Designing a nanobody against an NTF2 domain

Where a protein surface mixes oily side chains with charged and polar ones, a binder has to cover the former without leaving the latter buried and unpaired. That was the problem at this site on a eukaryotic NTF2 domain-containing protein, which presented methionine and phenylalanine alongside arginine, aspartate and histidine.

The target: MEEQVEMVGRAFVDHYYHLFDNDRAALSSLYQPTSILTFEGQKIVGVDDISSKLHQLPFDQSKHLISTIDSQPSSSSGGIMVFVSGSLQLPGEEHQLRFSQMFHLIPTPQGSFFVQNDIFRFNYG

The starting nanobody: QVQLVESGGGLVQAGGSLRLSCAASGRIDSSDSMGWFRQAPGKEREFVAVVLGASGSTDYAHSVKGRFTISRDNAKNTVYLQMNSLKPEDTAVYYCAVVLFSRREGAPLYWGQGTQVTVSS

The two are predicted to dock like this:
Amino acid sequence: MEEQVEMVGRAFVDHYYHLFDNDRAALSSLYQPTSILTFEGQKIVGVDDISSKLHQLPFDQSKHLISTIDSQPSSSSGGIMVFVSGSLQLPGEEHQLRFSQMFHLIPTPQGSFFVQNDIFRFNYG
Amino acid sequence: QVQLVESGGGLVQAGGSLRLSCAASGRIDSSDSMGWFRQAPGKEREFVAVVLGASGSTDYAHSVKGRFTISRDNAKNTVYLQMNSLKPEDTAVYYCAVVLFSRREGAPLYWGQGTQVTVSS
């Protein structure tokens, strides 16, 4: 039950931010037409609009430094809630931006996962 | 298809050390994550340690932090668990696992058959 959720959550976070920091265009493959991204309160629905939003972010050559990862099963259907806290480091910036991000992962028929819900917030302090 | 074979288990006295190995065969990307779980008699399987494929970062269950070290040899497709300062509470079947987040068919998590570790007082 919960034993695989911990490892899957950590592996997902590793995969997601690796793509974000190194191949941002590939992130579109993680979303589906029903997916919702809320970025700093802006709600965006669907693969094309989410991909466009992520591409527009001024995070070129960014590095996400992950501090904590918490994972929970979300239902009997195999869904996983993943909560991330960390820092975003940008080129030429010595100051890091703290952030939190929540993912709700839903199993696909092929045995992988897609991001149904995605909520991102900078943590101002 | 991924097959995982654990080895290195056995009987050891409390305070002793063991090194577990898990050899993986099949298609594993260097960006895939590998780890260890354990299951004590009458308990649920629990997370022990992970080495993340893309970042190379490691993480541990609180109960083993400071005593266990996970490491990975990508040339051999092998993950290791160095277990030091063993306690009777570490007695369990230890399972290797790999998580495939690439777009592969099937479940994203594969398990080995397990290796028994018994720590006597």

All structures and outcomes here were computed, and none was tested in the lab. Residues are numbered sequentially along each chain, not by an antibody scheme.

At the start, the nanobody's framework and its CDR2 and CDR3 loops lay along a target helix, with CDR3 also reaching a strand. Each round mutated the parent, meaning the best design so far.

1. G53->R, in CDR2, was predicted to weaken binding greatly. The glycine had only grazed target D14, and although arginine could in principle pair with that acid, the mutant could not be placed reliably on the target. The loop may have needed glycine's small size or flexibility.

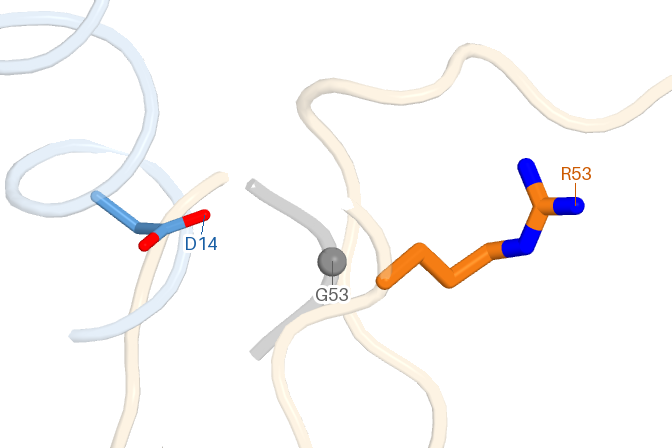
G53->R overlaid on the parent's pose near target D14, with the old side chain gray, the new one orange and target residues blue. Throughout, dashed lines are the polar contacts of just the one model drawn; the text follows the consensus of the predictions, so the two can differ.

2. With A54->R, also in CDR2, predicted affinity fell sharply. Alanine had rested against target H18 and hydrogen bonded to target D14 through its backbone. Again no trustworthy pose emerged, so the cause was unclear, and the starting design remained the parent.

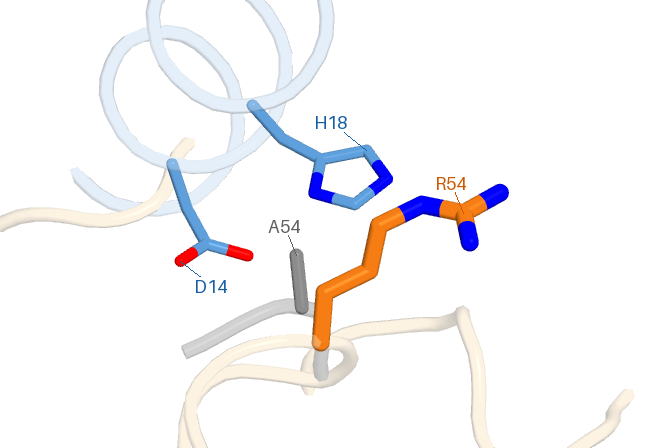
A54->R overlaid on the parent's pose beside target D14 and H18.

3. P108->T, in CDR3, made the modelled interaction stronger and was kept. Proline had leaned on target F113, whereas threonine only brushed target G111 and S112. However, binder A107 gained a backbone-to-backbone hydrogen bond with F113, and binder S33 met target A11. Removing the rigid proline probably let the loop settle against the strand.

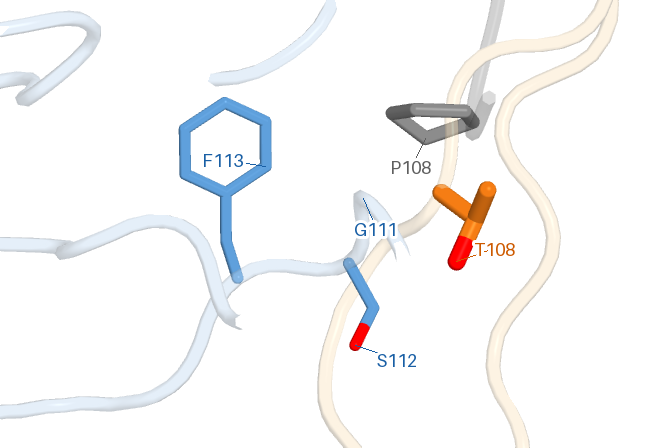
P108->T with target G111, S112 and F113.

4. R103->Y, in CDR3, left predicted affinity about the same and was not kept. Arginine's backbone hydrogen bond to target S29 gave way to a faint contact. In the framework, binder W111 lost target Q4 and binder E44 approached the similarly charged target E3, at no clear net cost.

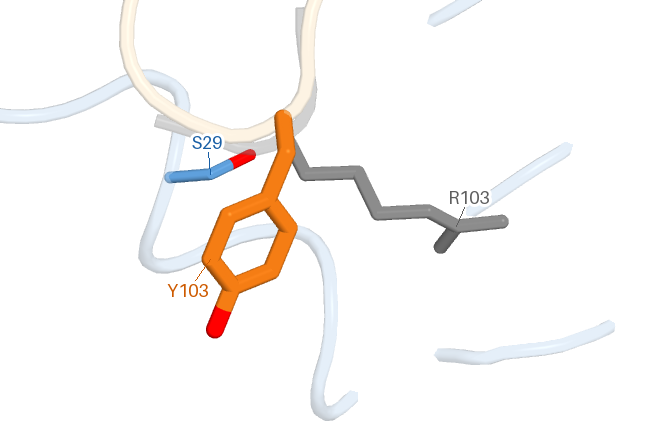
R103->Y beside target S29.

5. The CDR3 mutant A107->I was predicted to bind better and became the parent. Isoleucine retained the backbone bond to target F113 and added side-chain packing against target F12, L30 and F113, apparently filling a hydrophobic patch beyond alanine's reach.

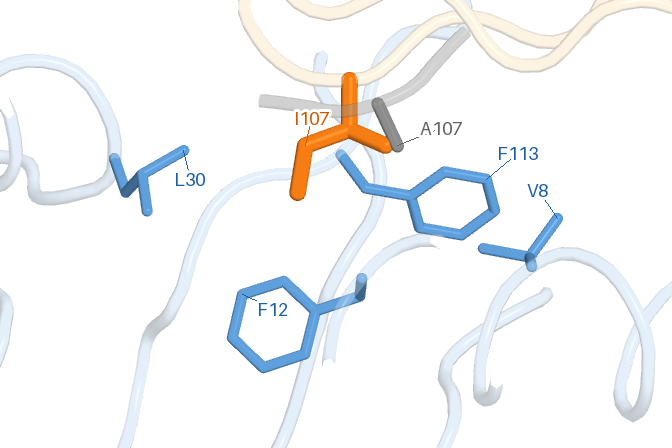
A107->I among target V8, F12, L30 and F113.

6. Together, L52->V in CDR2 and G106->P and I107->V in CDR3 made the modelled interaction much weaker, and all were dropped. V52 still met target R10 and D14, and P106 pressed on target S112 and F113, but binder E105 lost its backbone bond to S112. The shorter V107 no longer reached target F12 or L30, a plausible cause that this round did not isolate.

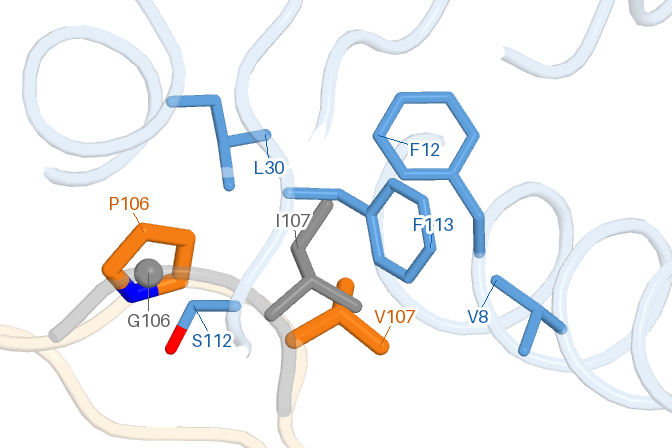
I107->V and G106->P with target V8, F12, L30, S112 and F113.

7. G106->P alone raised predicted affinity and was carried forward. Glycine had skimmed target F113, while proline sat against target L30. Binder I107 now reached target L105 and binder L109 reached target V8, although binder E105 lost its bond to target S112. Proline may have steadied the loop, and by itself could not explain the previous round's loss.

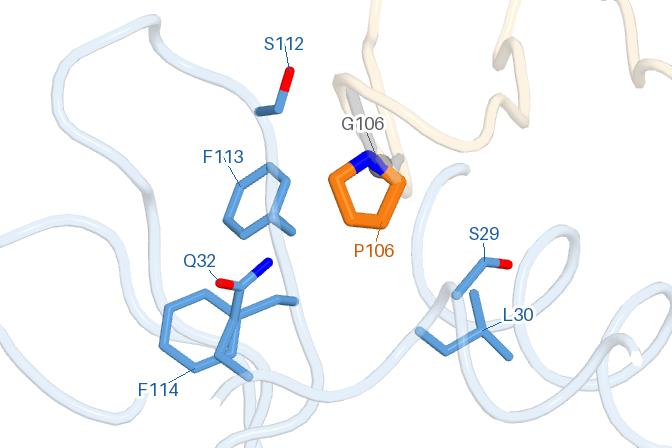
G106->P near target S29, L30, S112 and F113.

8. Combining S55->L in CDR2 with F101->I and I107->L in CDR3 was predicted to weaken binding severely, so the parent stayed. Position 55 lost its hydrogen bonds to target D14. I101 held target H15 but gave up A11 and F12, while L107 lost target L30 and L105 and the backbone bond to F113. Any of these losses could have contributed.

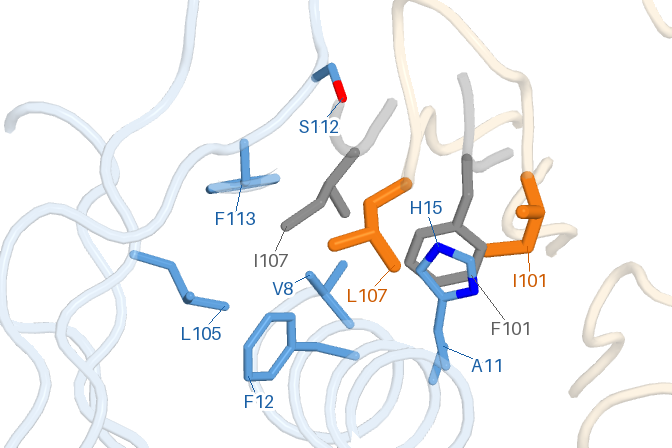
I107->L and F101->I with target A11, F12, H15, L105 and F113.

9. I28->V in CDR1, A54->F and the reversion P106->G left the modelled interaction essentially unchanged, and none was retained. Position 28 made no lasting contact either way. F54 extended alanine's packing from target H18 to D14 and H15, while G106 gave up target L30. A gain in one loop may have offset a loss in the other.

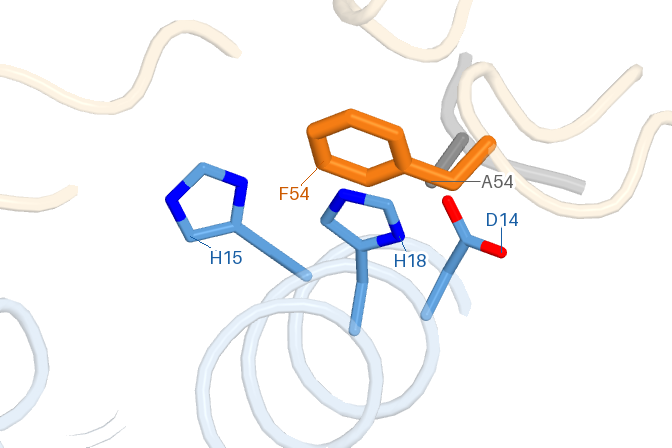
A54->F beside target D14, H15 and H18.

10. Predicted affinity rose with S31->G in CDR1, A54->H in CDR2 and E105->L in CDR3, and all three entered the parent. H54 kept the backbone bond to target D14, lay against target D14, H15 and H18, and hydrogen bonded to H15. Binder L105 settled onto target Q110 and S112, which glutamate had only grazed, and G31 came into light contact with D14 and H15. Binder I107 also gained a backbone bond to S112. No single mutation could be credited.

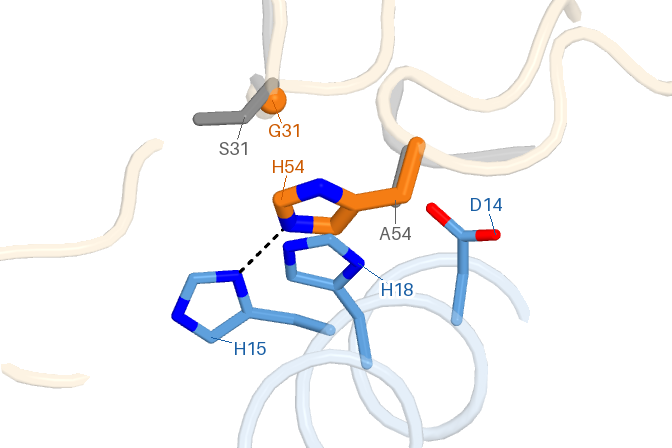
A54->H and S31->G with target D14, H15 and H18.

11. H54->F made little difference to predicted binding, so histidine stayed. Phenylalanine covered the same three target residues without the side-chain bond to target H15, which instead bonded to the backbone of binder G31. This suggested that either flat ring suited the spot.

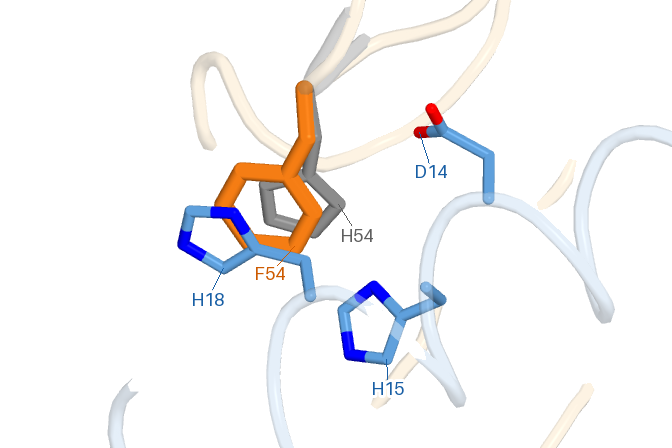
H54->F against target D14, H15 and H18.

12. The T108->Q mutant was predicted to bind worse and was set aside. Threonine had by now formed a hydrogen bond to target S112, which glutamine merely touched. Binder I107 also lost target L30, and binder L109 lost target V8, as though the longer side chain had shifted the loop.

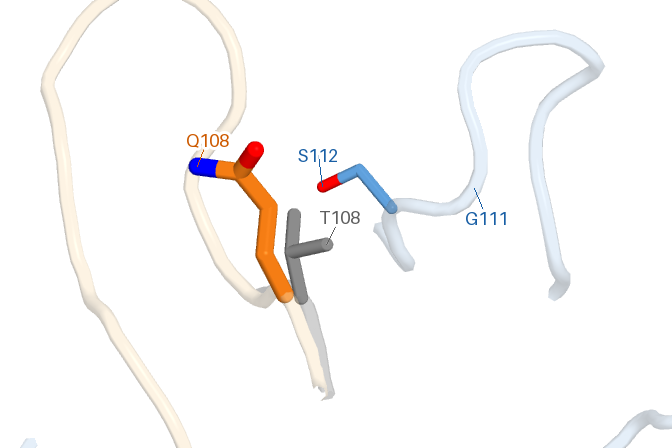
T108->Q near target G111 and S112.

13. A97->L, at the base of CDR3, lowered predicted affinity steeply and was rejected. Both residues contacted target M7, but binder V99, L105 and I107 lost their respective contacts with target V8, Q110 and L105. The extra bulk probably wedged the surfaces apart.

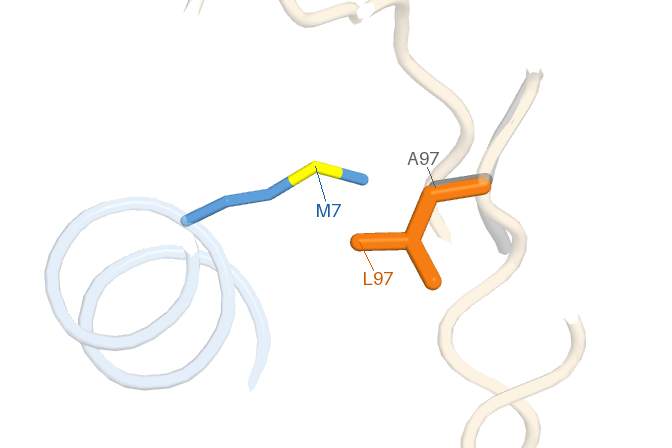
A97->L beside target M7.

14. The modelled interaction got much weaker with P106->I, so proline stayed. Isoleucine lay against target S112 instead of L30. Binder I107 lost L30 too, and binder L105 came away from target Q110 and S112. Hydrophobicity alone seemed unable to replace proline's ring.

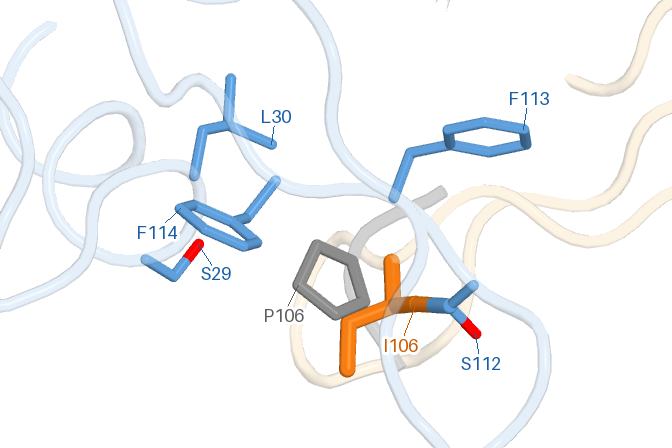
P106->I with target S29, L30, S112 and F113.

15. P106->D was predicted to bind far worse and was also discarded. Aspartate made the same switch from target L30 to S112, and its neighbours lost the same contacts. Such similar results from unlike side chains pointed to backbone shape as proline's likely contribution.

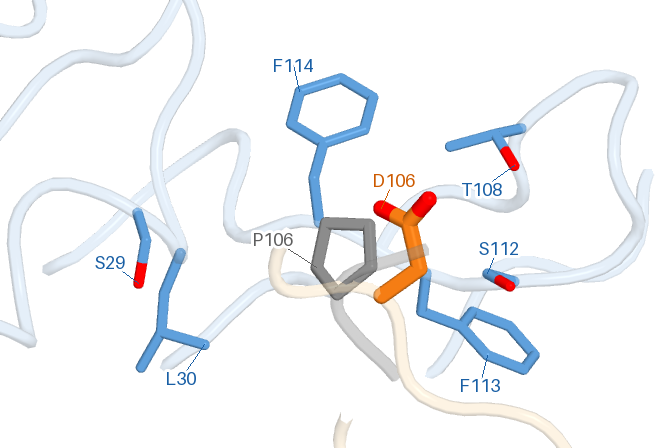
P106->D with target S29, L30, S112 and F113.

16. I107->L alone was predicted to weaken binding and was not kept. Leucine retained target F12 and the packing and backbone bond with F113, and added V8, but lost target L30, L105 and the bond to S112. Binder T108 lost its S112 bond as well. Since the two side chains are isomers, isoleucine's branching near the backbone probably made the better fit.

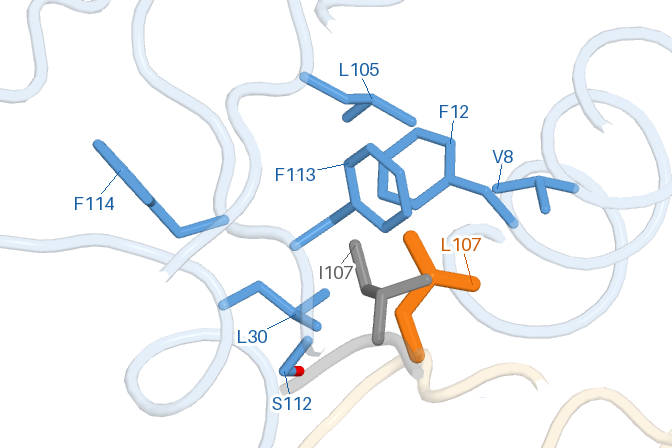
I107->L among target V8, F12, L30, L105, S112 and F113.

17. With G31->S in CDR1 and H54->G and S57->D in CDR2, predicted affinity fell, and the parent stood. G54 kept the backbone bond to target D14 but lost the ring's packing and its bond to target H15. Position 31 remained marginal, position 57 had no stable contact, and binder S33 lost target A11. The missing ring was the likeliest cause, though it was not tested alone.

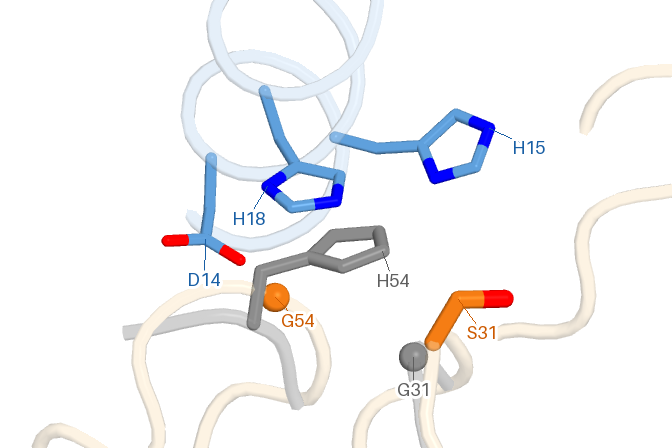
H54->G and G31->S near target D14, H15 and H18.

The best design was the one from round 10, carrying S31->G, A54->H, E105->L, G106->P, A107->I and P108->T. It was predicted to bind far better than the starting nanobody, with a confidently modelled interface.

Its sequence: QVQLVESGGGLVQAGGSLRLSCAASGRIDSGDSMGWFRQAPGKEREFVAVVLGHSGSTDYAHSVKGRFTISRDNAKNTVYLQMNSLKPEDTAVYYCAVVLFSRRLPITLYWGQGTQVTVSS

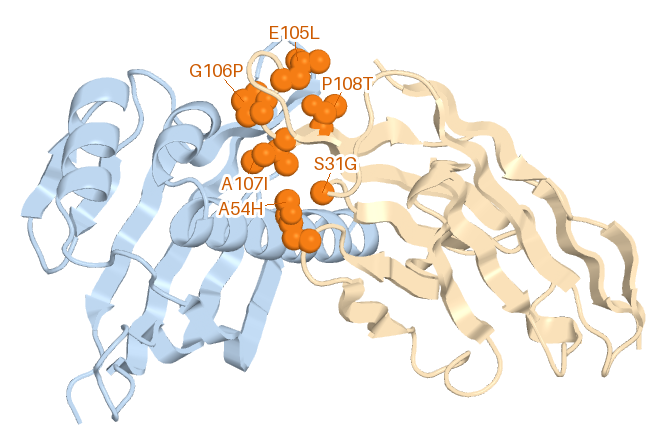
The final complex, with the target pale blue, the binder pale orange and side chains that differ from the start as orange spheres.

Along the target's helix, the predictions favored hydrophobic cover from binder F37, V50, A97, V99 and F101 over the stretch from target M7 to F12, with position 97 kept small. The charged residues had polar partners throughout the successive parents: binder D59 for target R10, and binder S55 and the backbone of position 54 for target D14. A ring at 54, histidine or phenylalanine, suited target H15 and H18.

The clearest preferences lay in CDR3: proline at 106 against target L30, isoleucine at 107 to fill the hydrophobic patch while its backbone paired with target F113, and threonine at 108 to bond with target S112. The predictions argued against arginine at binder positions 53 or 54, added bulk at 97, and replacing any of that CDR3 trio, even with a change as modest as isoleucine to leucine.